A tryptophan on a short helix, flanked by loops and nonpolar strand residues, marks this site on ubiquitin from Sulfolobaceae.

Target sequence: MSKVIFFGPLVQAFNSKEIEVKGEDVLQVLKNVDKKGIILDLDNNTIRPGYIILINGVDWRIKGGKITDNDIIQIIPINHGG

The binder is an antibody Fv, starting from: VH: QVQLQESGPGLVKPSETLSLTCTVSGFSVNDDTNHWVRQAPGKGLEWLGVITDSGDTYYNTPFTSRLTISVDTSKNQFSLKLSSVTAADTAVYYCARLDDDNEFHWGQGTLVTVSS VL: EIVLTQSPDFQSVTPKEKVTITCRASQSIYIILHWYQQKPDQSPKLLIKHASTLISGIPSRFSGSGSGTDFTLTINSLEAEDAATYYCQQLLSIPITFGQGTKLEIK

A model of the two together, with the target as the first chain:
Amino acid sequence: MSKVIFFGPLVQAFNSKEIEVKGEDVLQVLKNVDKKGIILDLDNNTIRPGYIILINGVDWRIKGGKITDNDIIQIIPINHGG
Amino acid sequence: QVQLQESGPGLVKPSETLSLTCTVSGFSVNDDTNHWVRQAPGKGLEWLGVITDSGDTYYNTPFTSRLTISVDTSKNQFSLKLSSVTAADTAVYYCARLDDDNEFHWGQGTLVTVSS
Amino acid sequence: EIVLTQSPDFQSVTPKEKVTITCRASQSIYIILHWYQQKPDQSPKLLIKHASTLISGIPSRFSGSGSGTDFTLTINSLEAEDAATYYCQQLLSIPITFGQGTKLEIK
Repeated sequence: MSKVIFFGPLVQAFNSKEIEVKGEDVLQVLKNVDKKGIILDLDNNTIRPGYIILINGVDWRIKGGKITDNDIIQIIPINHGG
Repeated sequence: QVQLQESGPGLVKPSETLSLTCTVSGFSVNDDTNHWVRQAPGKGLEWLGVITDSGDTYYNTPFTSRLTISVDTSKNQFSLKLSSVTAADTAVYYCARLDDDNEFHWGQGTLVTVSS
Repeated sequence: EIVLTQSPDFQSVTPKEKVTITCRASQSIYIILHWYQQKPDQSPKLLIKHASTLISGIPSRFSGSGSGTDFTLTINSLEAEDAATYYCQQLLSIPITFGQGTKLEIK
């Protein structure tokens, strides 16, 4: 099981600061957590713009999509503007 | 003992395509994310892009129209193609992998000179 | 894009002295910063990961500190072999970026 940690308004949106979840990659983890498509574009099976997703503190695209047990996934909404 | 090794032509003519291959040994090319970084003579390090363990690619902004990174799992290799090169693309090109401990492991680098 | 600015660009130092190199990020990168040493004609060598974690095999005279936007690489009692160019690197977000480098020379 990996751990997803939510930041900012995502805490209220997911009614939790953190959730343990199964998944072998970022998209699979998000499909298991984000049933309403707040982060995922469910129609296109892609991640919406406006989020930083970190795997063990490194951007998920740099770190890679594979998720193993005890990985920590942080999801941080990007704030634009004033 | 060498885990990453760059290969390819050391001289490329302007307007042509620069093509390099990184051979991975001791690990599957799909175990980690695979990156290309370059360094022009006397200059700093410039990240070019990454191909992830799932095959997705992300490129640094100046290179999005010219750069292709690909993987060949049957040969345990990943490759760089940079089209329409100019003298500004003369650099040492490094392949690198980012491991599970967030440590980059670098190849030895190969100098590519763009000259007529 | 996260810009990393190193200081100084160049430093000439006497052996056995303490050397401090700084790296400032244009926005918070938490502790997701690495330090590299690069000697002429060599690939970069990782010294420190995550701002302060010394890599196995690196001499203990190297240390790193900082979080957020301000980071420091310290060499306690400089050795002649430490003459090199030093780079900071952030891995928080794409594009991965490096500082412009700090060249150390021995007096």

Heavy- and light-chain residues carry the prefixes H: and L:, target residues carry none, and numbering is sequential along each chain. Every structure and binding effect described here is predicted by computation rather than measured.

## Variant 1: Two serines

The starting design is the first running best, and it has no reliable pose from which to read contacts. What happens when H:D53S + H:Y58S removes a charge and a ring from CDR-H2?

Result: The variant underperforms in silico. It cannot be placed reliably either, so no contact explains the loss.

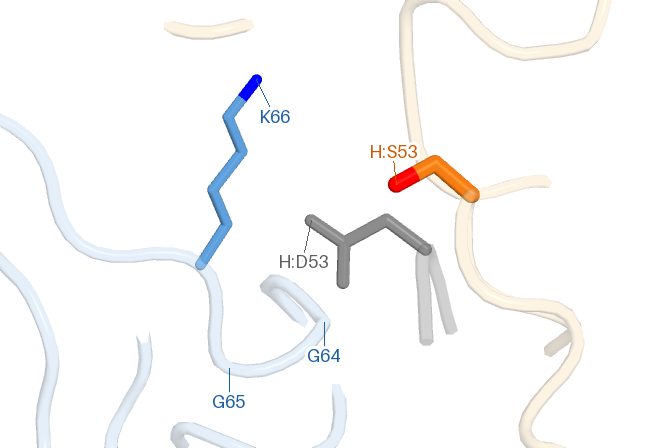
H:D53S is shown near target Gly64, Gly65 and Lys66, with the old side chain gray, the new one orange and target residues blue. The close-ups each come from a single predicted structure, whose polar contacts are dashed; only those that persist from model to model count as bonds in the text.

## Variant 2: Leucine in CDR-L1

L:Tyr30 has no assignable partners in the starting design. Does it matter if L:Y30L trades its ring for a branched aliphatic group?

Result: The two designs perform about equally in silico. The pose remains uncertain, and the tyrosine stays.

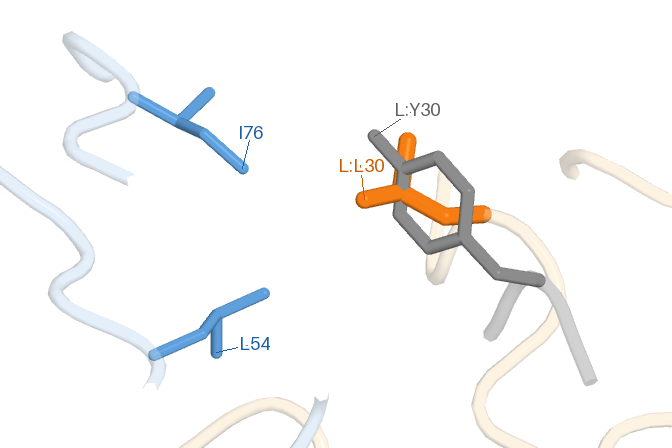
L:Y30L is shown with target Leu54 and Ile76.

## Variant 3: A greasier heavy chain

H:Thr33 in CDR-H1 and H:Asp53 in CDR-H2 are polar, their contacts unknown. What if H:T33I + H:D53F makes both hydrophobic?

Result: This pair underperforms the start in silico. With no trustworthy pose and two simultaneous edits, the cause stays open.

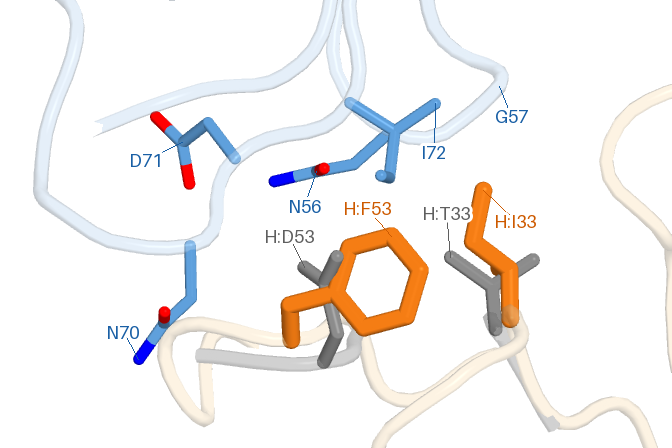
H:T33I + H:D53F is shown near target Asn56, Gly57, Asn70, Asp71 and Ile72, with the old binder laid onto the new pose.

## Variant 4: Branching in CDR-L3

The partners of L:Leu91 and L:Ile94 are likewise undefined. How does L:L91T + L:I94L fare, making one smaller and polar while moving the other's branch point?

Result: In silico, it underperforms. No dependable pose emerges to suggest why, and the start remains the running best.

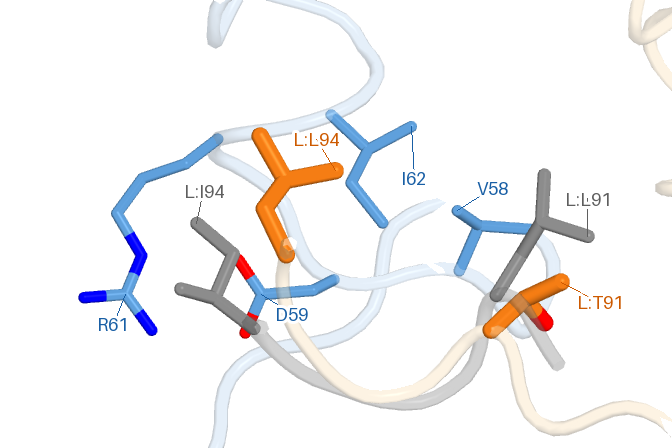
L:L91T + L:I94L is shown with target Val58, Asp59, Arg61 and Ile62.

## Variant 5: A ring in CDR-L3

L:Leu92 lies in the same loop, also without known contacts. What does the larger, flatter side chain of L:L92F do?

Result: The variant outperforms the start in silico and becomes the running best. The model now settles on a pose, with L:Phe92 against target Ile52 and Leu54. The ring probably covers these nonpolar strand residues more fully than leucine can, helping to locate the antibody.

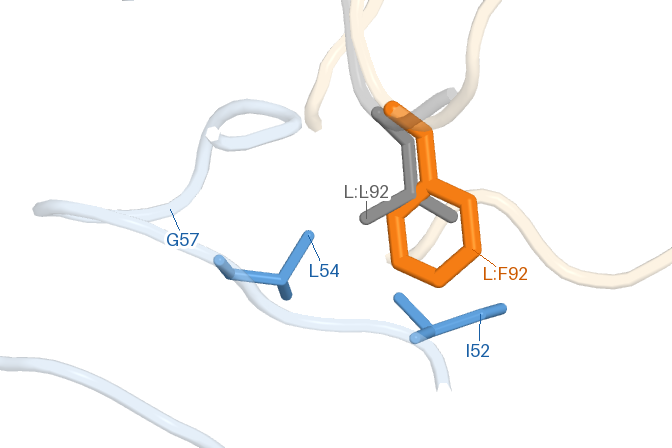
L:L92F is shown with target Ile52, Leu54 and Gly57.

## Variant 6: Glycine in CDR-H3

In this pose, H:Asn102 rests against target Val58 and hydrogen-bonds to Lys63. What follows when H:N102G removes its side chain?

Result: Glycine underperforms in silico, and the pose becomes uncertain again. Losing the amide's contacts is a likely cause, perhaps compounded by a more flexible loop.

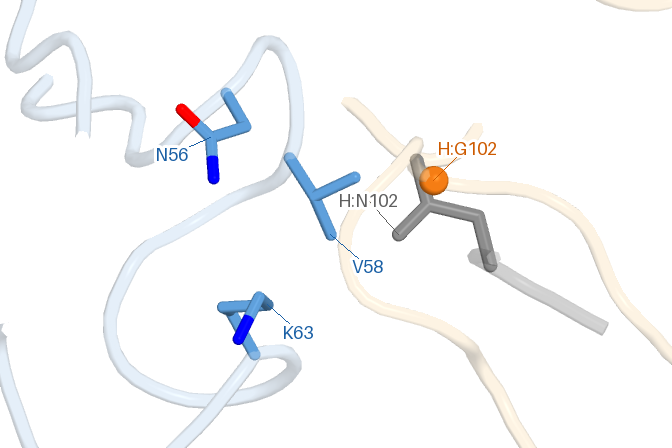
H:N102G is shown with target Asn56, Val58 and Lys63.

## Variant 7: An isomer swap

L:Ile94 in CDR-L3 lies against target Asp59 and Arg61, and its backbone hydrogen-bonds to Asp59. Does the site notice L:I94L alone?

Result: It does, as the variant underperforms in silico and has no reliable pose. The two side chains are the same size, so shape seems to matter: branching next to the backbone may help isoleucine fit or steady the loop. This edit may also have contributed to the loss in variant 4.

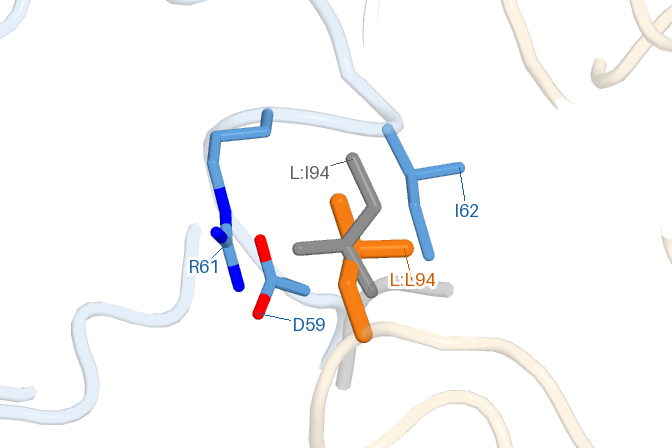
L:I94L is shown with target Asp59, Arg61 and Ile62.

## Variant 8: Lysine in CDR-H2

H:Tyr58 leans on target Arg61. How does H:Y58K, a flexible cation in place of a ring, compare?

Result: It underperforms by a wide margin in silico, leaving no dependable pose. An aromatic face is a good partner for arginine, whereas lysine plausibly gives up that surface and brings two positive charges together.

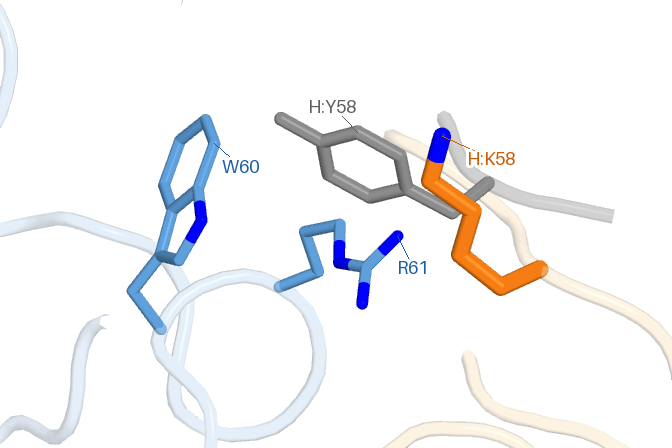
H:Y58K is shown with target Trp60 and Arg61.

## Variant 9: A longer acid

H:Asp31 in CDR-H1 makes no lasting contact with the target. Does the extra methylene of H:D31E change anything?

Result: Performance in silico is essentially unchanged. Glutamate finds no regular partner either, which probably explains the indifference, and aspartate is kept.

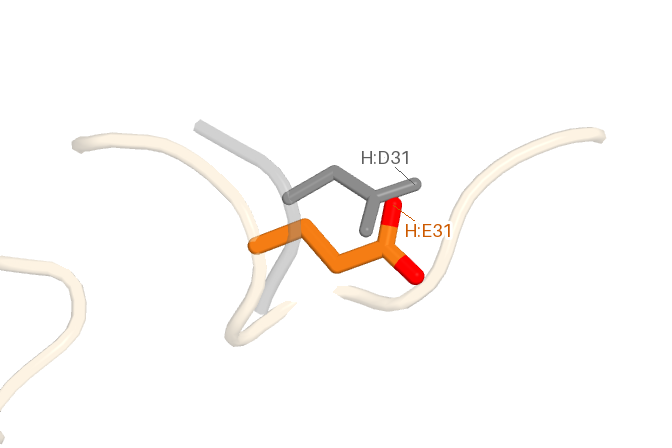
H:D31E is shown with no target residue close enough to draw.

## Variant 10: Two threonines

H:Thr33 in CDR-H1 hydrogen-bonds to the backbone of target Ile62, while H:Thr52 in CDR-H2 touches Gly64. What comes of removing both hydroxyls with H:T33A + H:T52I?

Result: The pair greatly outperforms the running best in silico, and both edits are carried forward. H:Ala33 sits against Lys63, and H:Ile52 reaches Trp60 and Arg61 as well as Gly64. Nearby, H:His35 gains a hydrogen bond to the Ile62 backbone, while H:Asp53 meets Gly64 and bonds to the Lys66 backbone.

Alanine may let the helix settle closer while isoleucine supplies nonpolar surface for the tryptophan. Neither edit is tested alone, so the credit belongs to the pair.

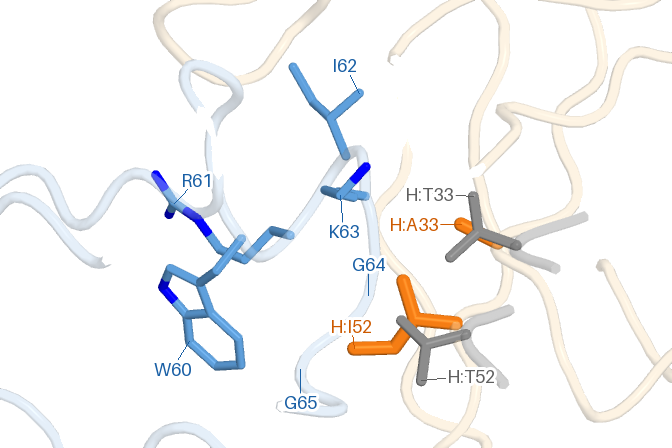
H:T33A + H:T52I is shown with the target stretch from Trp60 to Gly65.

## Variant 11: Serine in CDR-L1

L:Ile32 contacts target Leu54 and Gly57. What happens when L:I32S puts a small polar residue there?

Result: Serine outperforms isoleucine in silico and joins the running best. It hydrogen-bonds to the backbone of Gly57, although a bond from the H:Asp99 backbone to Lys63 disappears. Glycine leaves its backbone accessible, so a hydroxyl may suit this loop better than a hydrocarbon does.

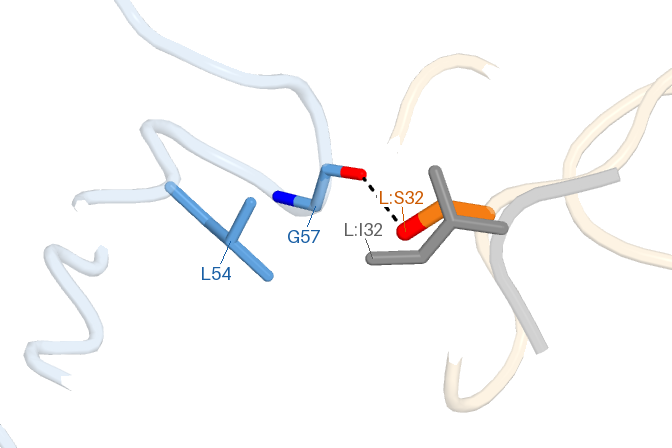
L:I32S is shown with target Leu54 and Gly57.

## Variant 12: An edit on each chain

H:Tyr58 rests on target Arg61, and L:Phe92 now covers Ile52, Leu54 and Ile76. How does H:Y58F + L:F92R fare, dropping a hydroxyl and adding a charge?

Result: In silico, the combination underperforms severely. H:Phe58 contacts Trp60 and Arg61, but L:Arg92 only grazes Ile52, Leu54, Asp59 and Ile76, and L:Tyr30 loses Phe7 and Ile76. Placing a charge on the nonpolar patch is the likelier culprit, though the edits are not separated.

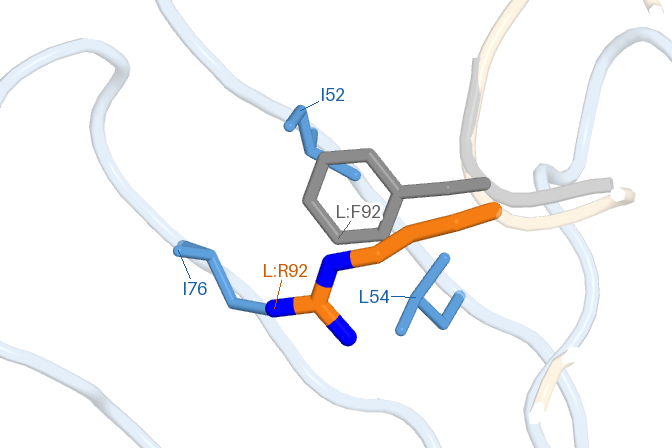
L:F92R is shown with target Ile52, Leu54 and Ile76.

## Variant 13: Neighbouring rings

L:Leu91 touches target Val58 and Ile62 and shares a backbone-to-backbone hydrogen bond with Asp59. What does L:L91F do, placing another ring beside L:Phe92?

Result: The variant heavily underperforms in silico. The backbone bond and Val58 contact survive, but the ring meets Gly57 instead of Ile62. It seems unable to fit the space that leucine fills against the helix.

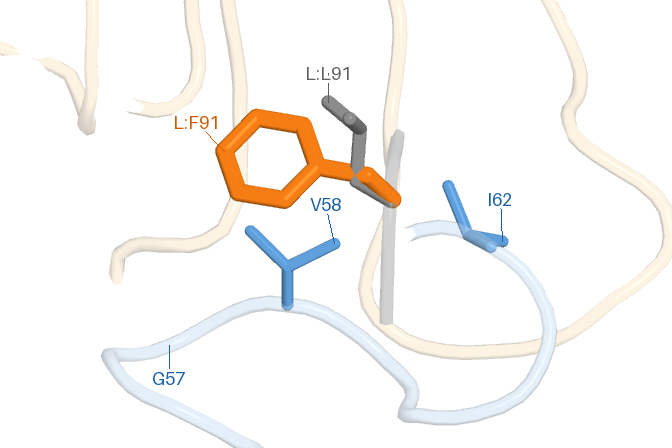
L:L91F is shown with target Gly57, Val58 and Ile62.

## Variant 14: The tyrosine hydroxyl

L:Tyr30 in CDR-L1 lies against target Phe7 and Ile76. Does removing its hydroxyl through L:Y30F matter?

Result: The variant roughly matches the running best in silico and is not adopted. Phenylalanine keeps both partners, suggesting that the hydroxyl contributes little.

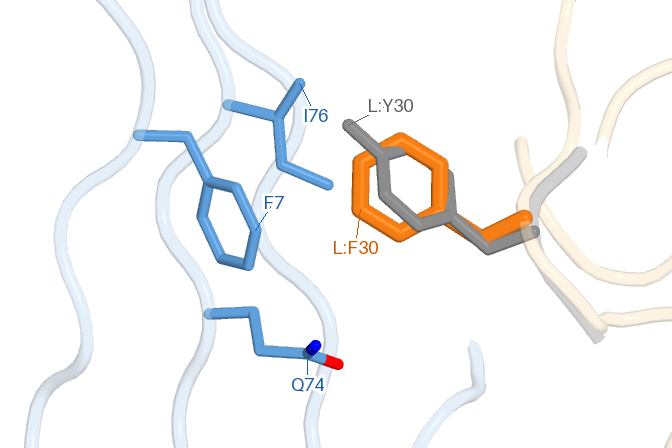
L:Y30F is shown with target Phe7, Gln74 and Ile76.

## Variant 15: Tryptophan in CDR-L2

L:His50 only brushes target Asn56 and Val58. What is the effect of the larger ring brought by L:H50W?

Result: Tryptophan underperforms sharply in silico. It presses against Gly57 and Val58, while L:Ile94 gains a backbone hydrogen bond to Asp59 but loses contact with Ile62. The added bulk may shift the light chain's seat on the helix, costing more than the new contacts return.

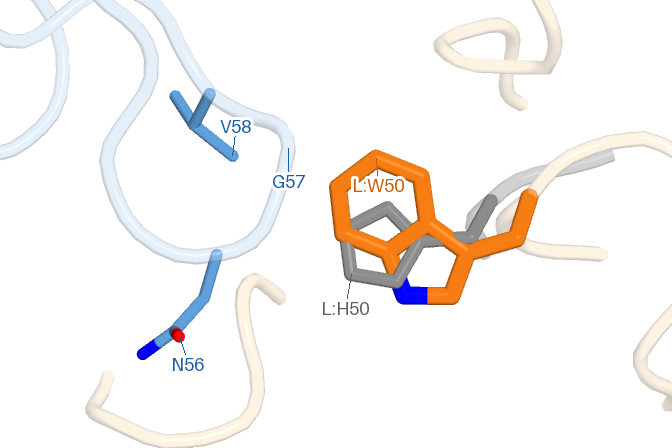
L:H50W is shown with target Asn56, Gly57 and Val58.

## Variant 16: Two conservative edits

L:Tyr30 contacts target Phe7 and Ile76, while L:Ser93 in CDR-L3 skims Ile52, Asp59, Arg61 and Ile62. Where does L:Y30F + L:S93T land?

Result: It lands about level with the running best in silico, and neither edit is kept. L:Phe30 holds the same partners, and L:Thr93 hydrogen-bonds to Asp59 and Arg61. These bonds bring no evident gain, perhaps because they replace bonds to water.

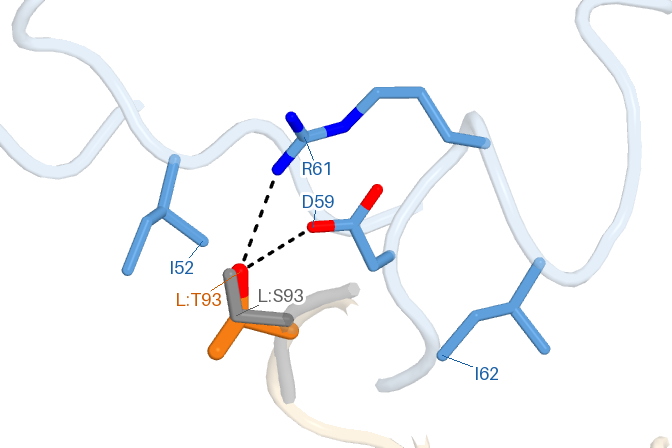
L:S93T is shown with target Ile52, Asp59, Arg61 and Ile62.

## Variant 17: Valine in CDR-L3

L:Phe92 spans target Ile52, Leu54 and Ile76. What if L:F92V keeps the position nonpolar but makes it smaller?

Result: The smaller residue underperforms in silico. Valine reaches only Ile52, while L:Tyr30 loses Phe7 and H:Asp53 loses Gly64. Together with the earlier leucine, this suggests that the patch needs breadth as well as hydrophobicity.

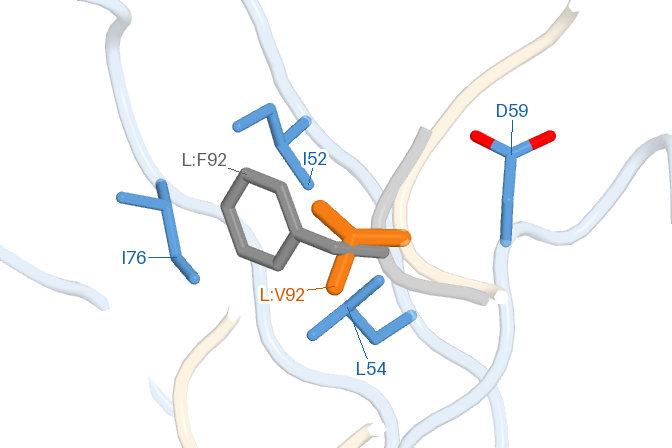
L:F92V is shown with target Ile52, Leu54, Asp59 and Ile76.

## Variant 18: Leucine in a new setting

With the pose defined, L:Tyr30 sits against target Phe7 and Ile76. How does L:Y30L behave in this background?

Result: There is little difference in silico, so tyrosine stays. Leucine keeps Phe7 but not Ile76, implying that a ring is dispensable here.

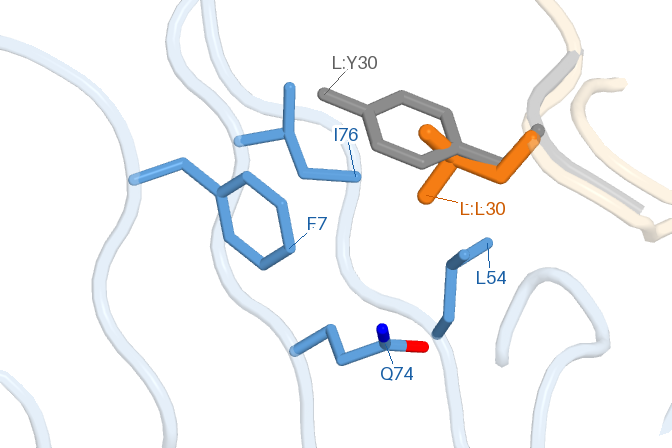
L:Y30L is shown with target Phe7, Leu54, Gln74 and Ile76.

## What does this target want?

The overall best is variant 11, carrying H:T33A + H:T52I + L:I32S + L:L92F. It far outperforms the start in silico and has a confidently modelled interface.

Its sequence: VH: QVQLQESGPGLVKPSETLSLTCTVSGFSVNDDANHWVRQAPGKGLEWLGVIIDSGDTYYNTPFTSRLTISVDTSKNQFSLKLSSVTAADTAVYYCARLDDDNEFHWGQGTLVTVSS VL: EIVLTQSPDFQSVTPKEKVTITCRASQSIYISLHWYQQKPDQSPKLLIKHASTLISGIPSRFSGSGSGTDFTLTINSLEAEDAATYYCQQLFSIPITFGQGTKLEIK

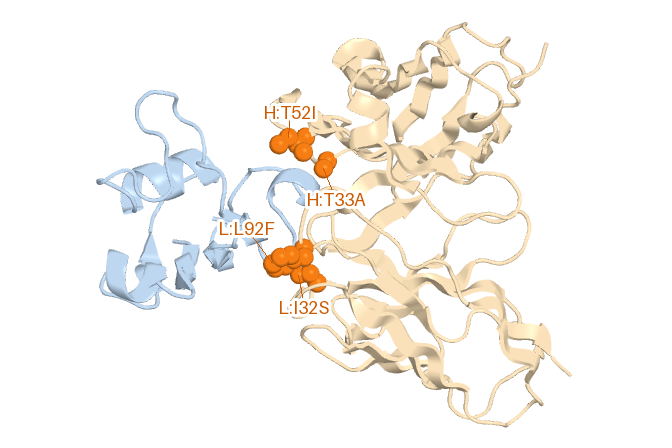
The final complex is shown with the target pale blue, the binder pale orange and side chains that differ from the start as orange spheres.

On the target's strands, the predictions favor a broad aromatic side chain, L:Phe92, over Ile52, Leu54 and Ile76. Next to it, L:Tyr30 tolerates phenylalanine or leucine. Along the loop, they favor compact polar residues: L:Ser32 bonds to the Gly57 backbone, and H:Asn102 bonds to the Asn56 backbone and to Lys63 on the helix.

Around that helix, shape appears decisive. The preferred design fits L:Leu91 and L:Ile94 against Ile62 and keeps the H:Tyr58 ring on Arg61. It pairs a small H:Ala33 beside Lys63 with a nonpolar H:Ile52 on Trp60, while H:His35 and H:Asp53 hydrogen-bond to the target's backbone.

The predictions disfavor a positive charge facing Arg61 and probably one on the nonpolar strands. They also argue against shrinking L:Phe92 or H:Asn102, rebranching L:Ile94, and putting large rings in place of L:Leu91 or L:His50. Both of those bulky edits cost a contact with Ile62, so the modelled preference is to preserve the fit around that residue before adding contacts elsewhere.